Q: What is the target, and where does the binder sit on it?

A: It is a Collinsella protein annotated as an auto-transporter adhesin head GIN domain-containing protein, and the sequence here may be one domain of it. The site is a patch of strands and loops with several hydrophobic side chains.

Q: The target sequence is: MLEGTYAVSAQTPVGSKRGEVTFSHGANGALRAVLNVRGLNIALSSARAEGDFFELSGTISHVLMGKVPFTCTGSVEGDRLIATARSGSVSISLSGMRKELSGRTA

The starting design, an 83-residue minibinder, is: SENEVYTPEEEERLKHYAKLIIIDKMPDFLKFAKKNAKKLKGLSDKEKFIVWTDEKPDEVLSDVKDPELARKLKNMIKKVLSQ

Modelled complex:
Amino acid sequence: MLEGTYAVSAQTPVGSKRGEVTFSHGANGALRAVLNVRGLNIALSSARAEGDFFELSGTISHVLMGKVPFTCTGSVEGDRLIATARSGSVSISLSGMRKELSGRTA
Amino acid sequence: SENEVYTPEEEERLKHYAKLIIIDKMPDFLKFAKKNAKKLKGLSDKEKFIVWTDEKPDEVLSDVKDPELARKLKNMIKKVLSQ
Repeated sequence: MLEGTYAVSAQTPVGSKRGEVTFSHGANGALRAVLNVRGLNIALSSARAEGDFFELSGTISHVLMGKVPFTCTGSVEGDRLIATARSGSVSISLSGMRKELSGRTA
Repeated sequence: SENEVYTPEEEERLKHYAKLIIIDKMPDFLKFAKKNAKKLKGLSDKEKFIVWTDEKPDEVLSDVKDPELARKLKNMIKKVLSQ
């Protein structure tokens, strides 16, 4: 089951990065995804799912680097997310865990 | 310096890792640029980032553990921003 918010991290030779992804479904049942990474302006152009597998495509807008296209494919098993982000010839492995929904106001 | 030669595959990887650093370090760059605004007056943002890389490489490359990789990326960051 993809739905939920995941805390996601990437380990790279040039440092680790953290962010969030939220999966939901629109009124027509289509997959919706929102990516939040501090300091980045991310726009998704597509989000697709087949079972627990997903494929995202989008762009990062950056004042110095312009628009940087990327794809991200992966899956969820229970509370665990695994994925690969690709841009150009670089692949970055991602892992994540589903977040608690009530941690703030319960 | 133009004296170091990389394979096409290594150069492409270094270029993309340089871009990742530039993206990731943007908040710290903005702090540097604000603190040094008088000195940097008249430079483009790319030129300001190059100044930061030259003057404070330990800040720009702080997350790169491998010293040899850090050296290559210092040069590649400047190359990427000069294009």

How are its variants judged?

A: Structures and outcomes alike are inferred from predictions, not measured. Each variant is made from the best design so far, called the template, and compared with it.

Q: What happens with F49M in the binder's second helix, together with D63L in a loop?

A: Computed binding goes down. In the template, Phe49 rests against the target's Leu64, while Asp63 grazes the target loop from Pro13 to Gly15. The variant cannot be placed reliably, so its contacts are unknown and neither replacement can be singled out.

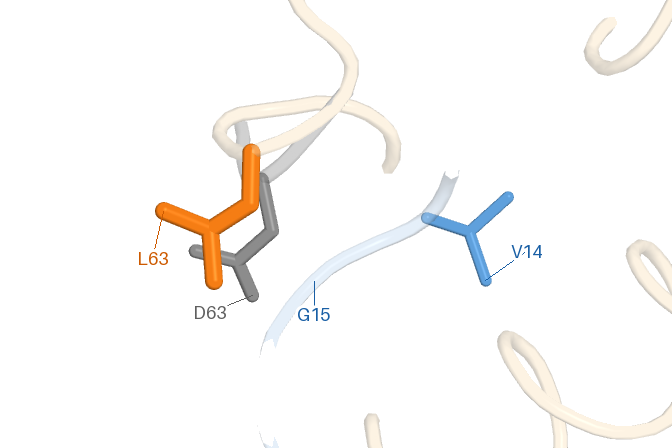
D63L is shown with the variant laid onto the template's pose, the old side chain in gray, the new one in orange, and the target's Val14 and Gly15 in blue. Each close-up shows one of several predicted models, with close polar atoms joined by dashes; the discussion ignores those that don't recur across predictions.

Q: And L20A, in the first helix?

A: It lowers computed binding. Leu20 lies against the target's Val14, and with alanine no dependable pose emerges. A lone methyl group is probably too short to cover that hydrophobic surface.

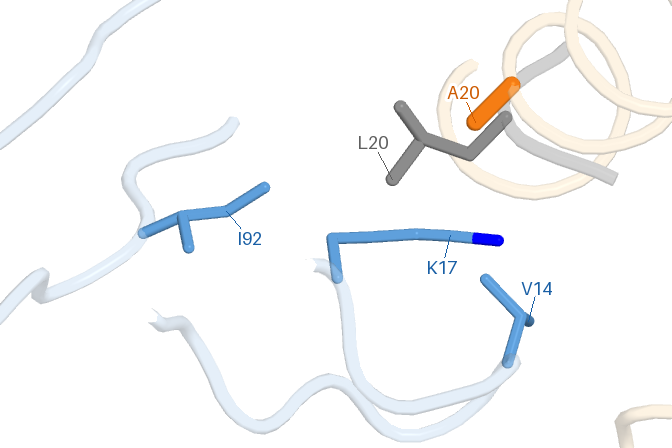
L20A is shown beside the target's Val14, Lys17 and Ile92.

Q: How does F49L fare with D63S?

A: Computed binding is about level, so the template stays. Leu49 only brushes the target's Leu64, but Ser63 forms a hydrogen bond to the backbone of its Val14. Elsewhere, binder residues Ile23 and Asp45 pick up the target's Met65 and Leu64, respectively, while Ile22 loses Leu64 and Met26 loses the target's Val63. The gains and losses may cancel.

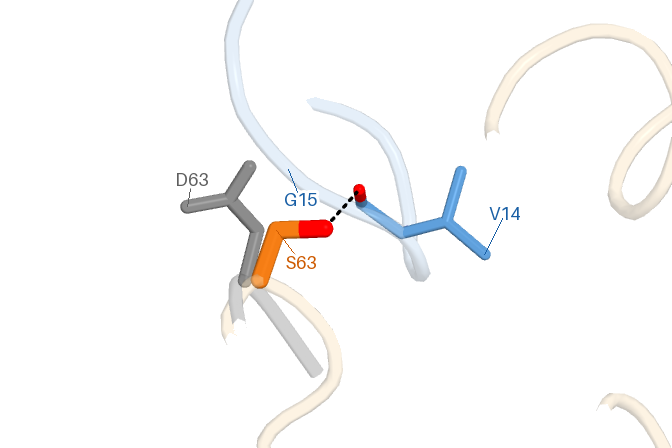
D63S appears with the target's Val14 and Gly15.

Q: What about V64Y, in the same binder loop?

A: Computed binding falls sharply. Val64 sits against the target's Val14, and the tyrosine variant has no trustworthy placement. A large aromatic ring may not fit where a compact, branched side chain does.

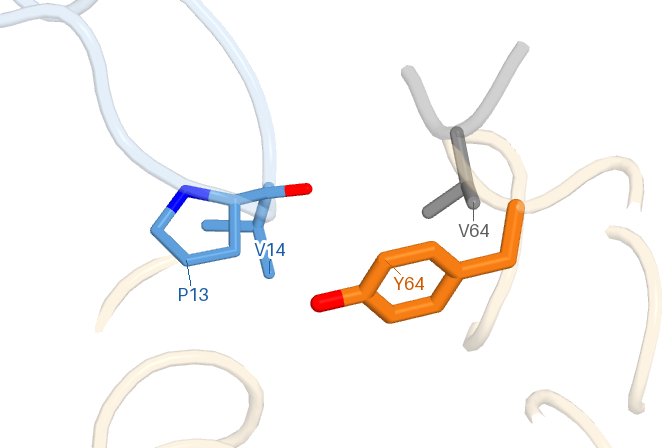
V64Y is drawn near the target's Pro13 and Val14.

Q: What does F49P do?

A: Computed binding drops, and the pose becomes uncertain. The replacement removes the ring that meets the target's Leu64. Proline also lacks the backbone hydrogen that a helix uses for bonding, so distortion of the second helix could contribute.

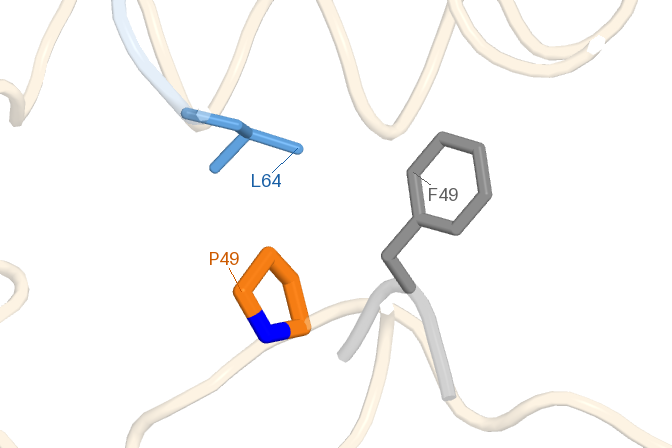
F49P is shown by the target's Leu64, with the variant laid onto the template's pose.

Q: And I23N in the first helix, with V80F in the fourth?

A: The pair sends computed binding down. Ile23 touches the target's Leu40 and His62, and Val80 its Met65. Asparagine brings a polar amide to a hydrophobic contact and phenylalanine adds bulk. Either could be responsible, and there is no reliable pose to consult.

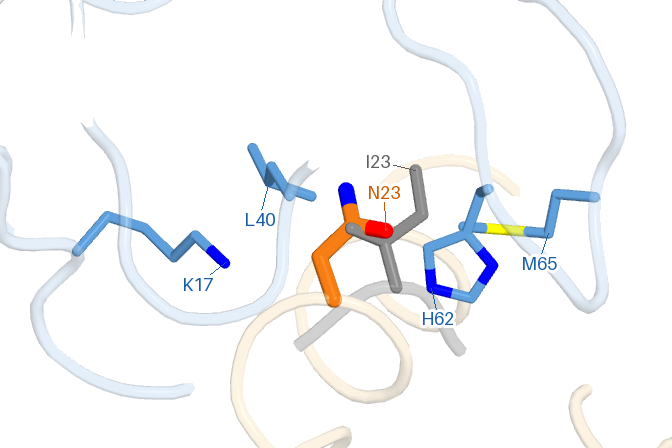
I23N is shown among the target's Lys17, Leu40, His62 and Met65.

Q: How does L20M compare?

A: Computed binding goes up by a large margin, and this variant becomes the template. Where leucine engages only the target's Val14, Met20 also reaches its Thr12 and Ile92. The longer, unbranched side chain seems able to bridge the loop and the strand while keeping the contact hydrophobic, which also fits the loss with alanine.

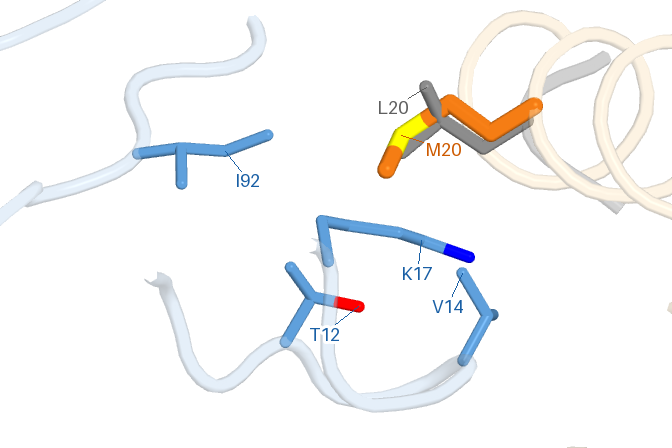
L20M appears with the target's Thr12, Val14, Lys17 and Ile92.

Q: What follows from D63I?

A: A steep fall in computed binding. Asp63 lies at the edge of the interface, near the target's Val14 and Gly15, and the isoleucine variant cannot be positioned with confidence. Taken with the leucine and serine variants, this suggests that the binder loop tolerates a polar residue here better than a hydrophobic one.

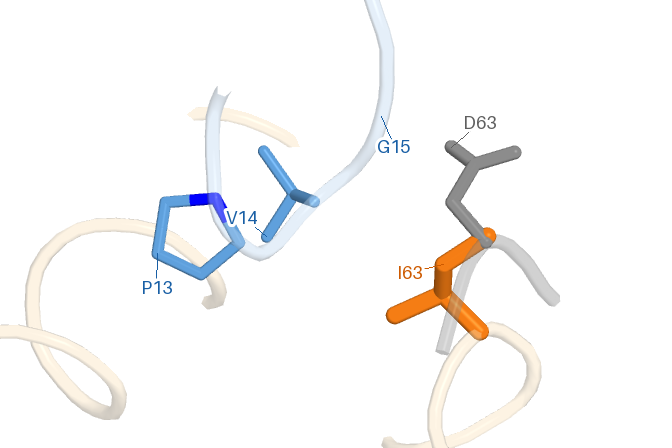
D63I is drawn beside the target's Pro13, Val14 and Gly15.

Q: What about R13T with I21V, both in the first helix?

A: Computed binding rises, and both replacements enter the template. Arg13 only skims the target's Ser89 and Val90, whereas Thr13 makes hydrogen bonds to Ser89, including through its own backbone. A short hydroxyl side chain plausibly suits a close approach to that serine. Val21 keeps isoleucine's contact with the target's Val14. The visible change is at position 13, but this variant alone cannot divide the credit.

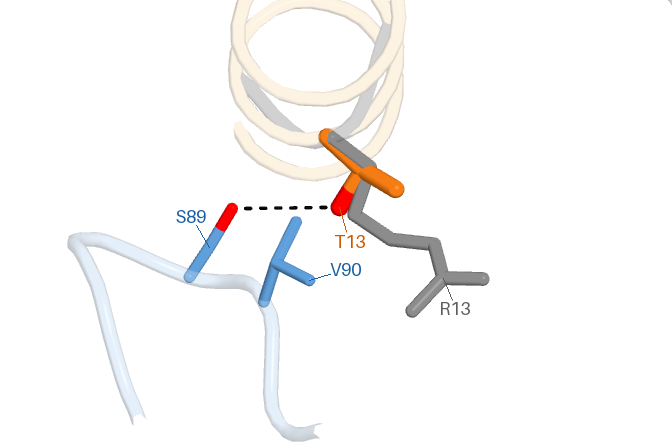
R13T is shown with the target's Ser89 and Val90.

Q: And D63M, with L69W in the fourth helix?

A: Computed binding goes down heavily, with no convincing pose. In this template, the backbone of Asp63 is hydrogen-bonded to that of the target's Gly15, and Leu69 leans on its Pro13. Methionine may unsettle the binder loop, tryptophan may crowd the proline, or both.

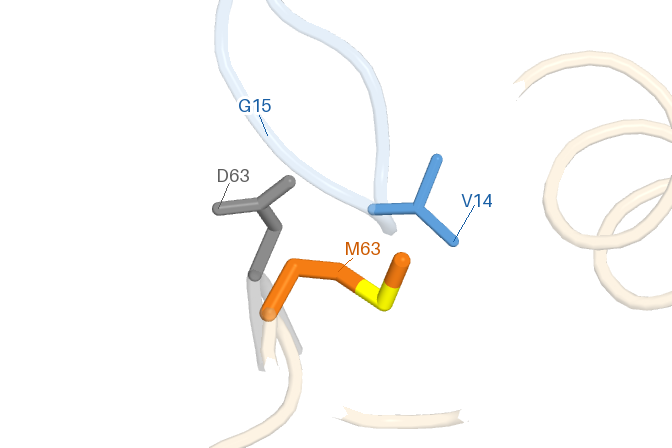
D63M appears next to the target's Val14 and Gly15.

Q: What happens when M26Y, in the first helix, comes with D63Q?

A: Computed binding hardly moves, and the template is kept. Tyr26 covers the same target residues as methionine: His62, Val63 and Leu64. Gln63 loses the backbone hydrogen bond to the target's Gly15 and only grazes that loop, while the binder's Glu12 gains contact with the target's Ser89. The replacements could be neutral or could offset each other.

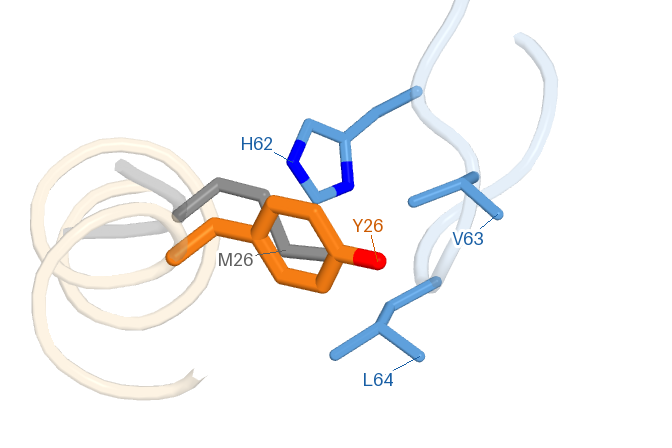
M26Y is drawn with the target's His62, Val63 and Leu64.

Q: How does I23A fare?

A: It takes computed binding down. Ile23 presses against the target's His62, but alanine scarcely reaches that residue or the nearby Leu40 and Met65. Other contacts go too: binder His16 with target Gly88, binder Met26 with target Val63, and the backbone bond from binder Asp63 to target Gly15. Isoleucine's bulk may help seat the whole helix.

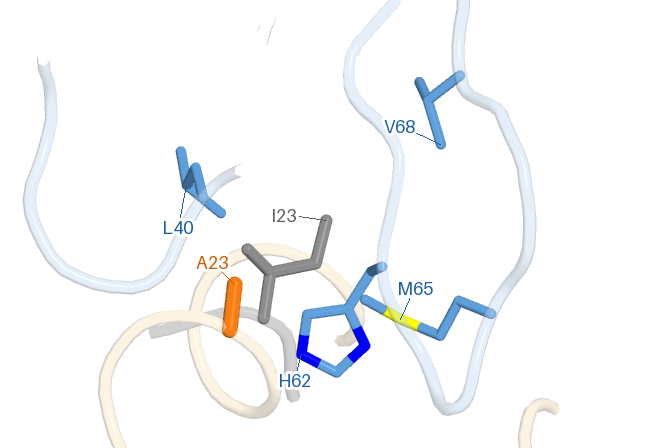
I23A is shown amid the target's Leu40, His62, Met65 and Val68.

Q: And Y17H, on the same helix?

A: The drop in computed binding is large. Tyr17 spans the target's Pro13, Val14 and Val90, and the smaller histidine misses Val90. The binder's His16 gains a hydrogen bond to the backbone of the target's Ser87 but leaves Gly88, and Thr13 loses its backbone bond to the target's Ser89. Tyrosine's reach probably helps hold both sides of this patch.

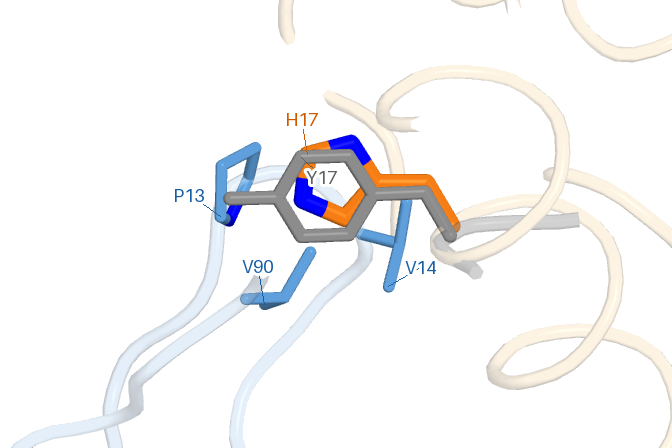
Y17H appears with the target's Pro13, Val14 and Val90.

Q: What if I23A is combined with V80I?

A: Computed binding goes far down. Ala23 again makes only glancing contact, and Ile80 has no steady partner, whereas valine meets the target's Met65. The backbone bond from Thr13 to the target's Ser89 disappears, as do contacts with its Gly88 and Val63. Since I23A alone costs less, V80I appears to add harm in this setting, though it is unclear why a larger residue loses contact.

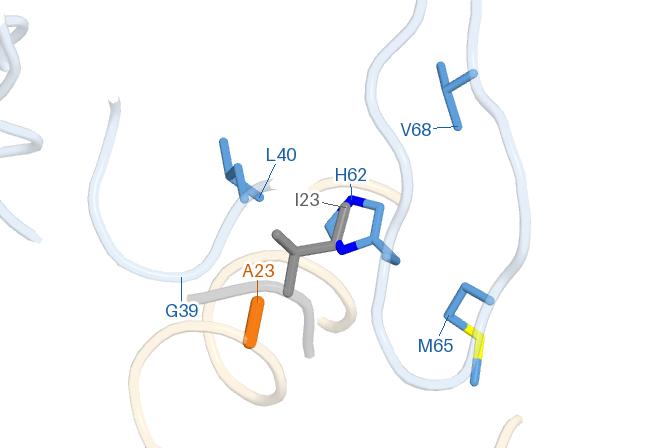
I23A is drawn near the target's Gly39, Leu40, His62, Met65 and Val68.

Q: What does M26Y do by itself?

A: Computed binding goes up, and Tyr26 joins the template. Its target partners remain His62, Val63 and Leu64, and the binder's Glu12 again gains the target's Ser89. A broad ring may cover that surface better than methionine, although the unchanged partners do not establish this. The comparison suggests that D63Q cancels the benefit in the earlier pair.

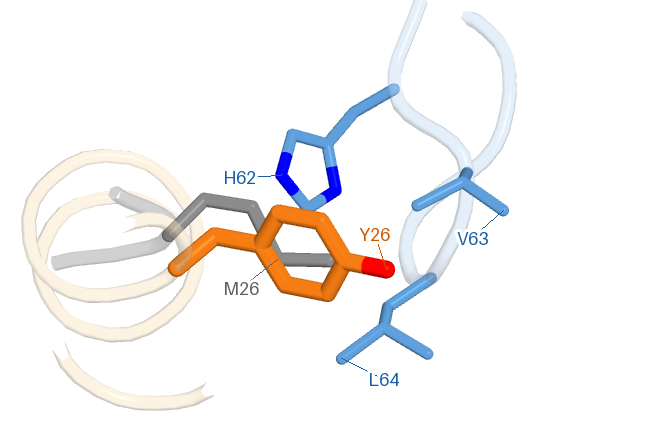
M26Y is shown against the target's His62, Val63 and Leu64.

Q: What about E12D with I22V, both in the first helix?

A: Together they raise computed binding, and both are carried forward. Glu12 simply touches the target's Ser89, while the shorter Asp12 also hydrogen-bonds to its side chain and backbone. Val22 retains isoleucine's contacts with the target's Leu64 and Met65, and the binder's Leu81 now reaches both, though Thr13 gives up a hydrogen bond to Ser89. Shorter side chains may allow a closer fit, but neither replacement is isolated.

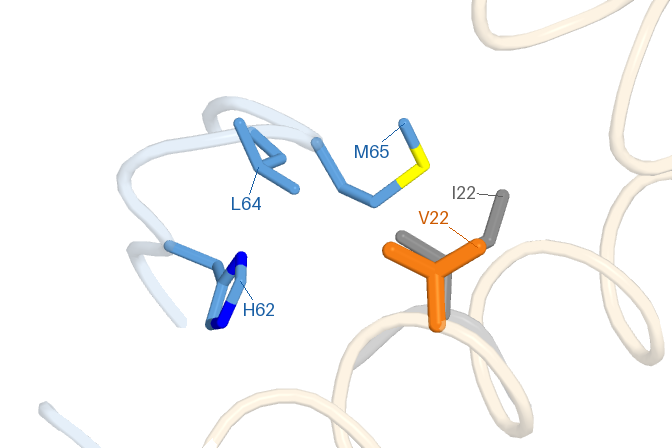
I22V appears beside the target's His62, Leu64 and Met65.

Q: And V21I, which restores the starting residue?

A: Computed binding is essentially unchanged, so Val21 stays. Either side chain meets the target's Val14, and an added contact between the binder's Ile23 and the target's Leu40 brings no clear benefit. This hints that R13T matters more than I21V in their shared gain, although the template has changed since then.

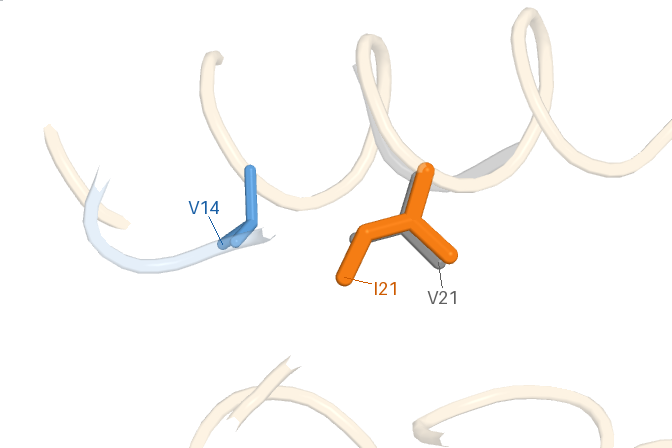
V21I is drawn with the target's Val14.

Q: How does Y17N fare with M20F?

A: Computed binding declines, and neither is kept. Asn17 holds the target's Val14 but loses Pro13 and Val90. Phe20 meets the target's Val68, Ser87 and Val90 in place of methionine's partners Thr12, Val14, Lys17 and Ile92. The rigid ring may be unable to follow methionine's path, but shrinking position 17 could also explain the loss.

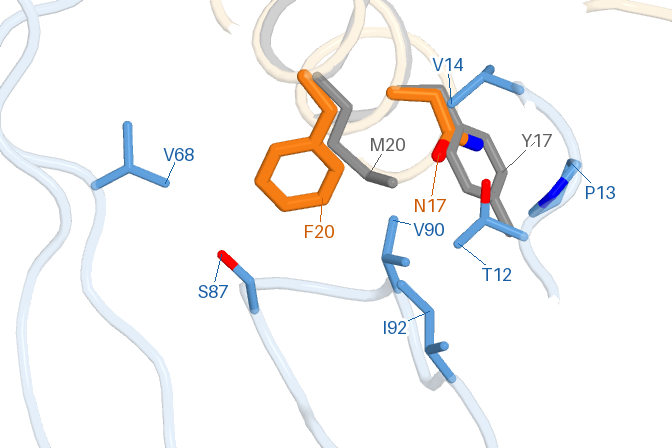
M20F and Y17N are shown with the target's Thr12, Pro13, Val14, Val68, Ser87, Val90 and Ile92.

Q: Which design ranks highest overall?

A: The template carrying E12D, R13T, L20M, I21V, I22V and M26Y. Its computed binding is far above that of the start, and its interface is predicted with confidence.

Its sequence is: SENEVYTPEEEDTLKHYAKMVVIDKYPDFLKFAKKNAKKLKGLSDKEKFIVWTDEKPDEVLSDVKDPELARKLKNMIKKVLSQ

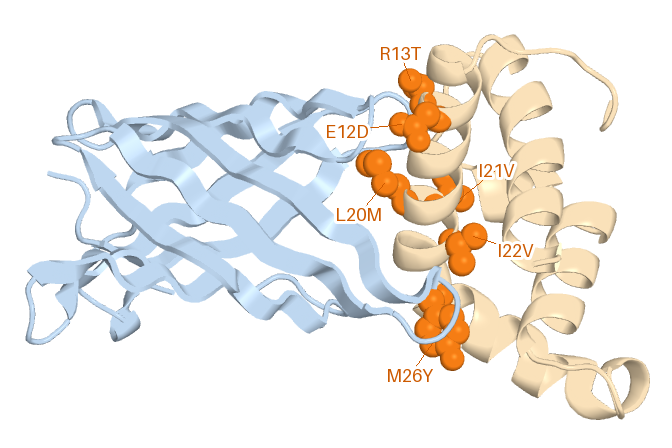
The whole final complex is shown with the target in pale blue, the binder in pale orange, and the side chains that differ from the start as orange spheres.

Q: What does this target want from a binder?

A: The predictions favor a first helix whose side chains bridge neighboring parts of the site. Methionine at binder position 20 links the target's Val14 loop to Ile92, and tyrosine at 17 links that loop to Val90. Around the target's His62 to Met65, they favor isoleucine at 23 and tyrosine at 26, with hydrophobic support from the binder's Val22, Phe49, Val80 and Leu81. Position 21 accepts valine or isoleucine.

Near the target's Ser89, the favored design has short polar residues, Asp12 and Thr13, though each arrives alongside another replacement. Its Asp24 forms a modelled salt bridge with the target's Lys17, which no variant tests. In the binder loop, the predictions favor keeping Asp63 and Val64.

They disfavor smaller residues at 17, alanine at 20 or 23, proline at 49, tyrosine at 64 and hydrophobic side chains at 63. Extra bulk at 69 or 80 also looks unfavorable, but that evidence comes only from paired replacements.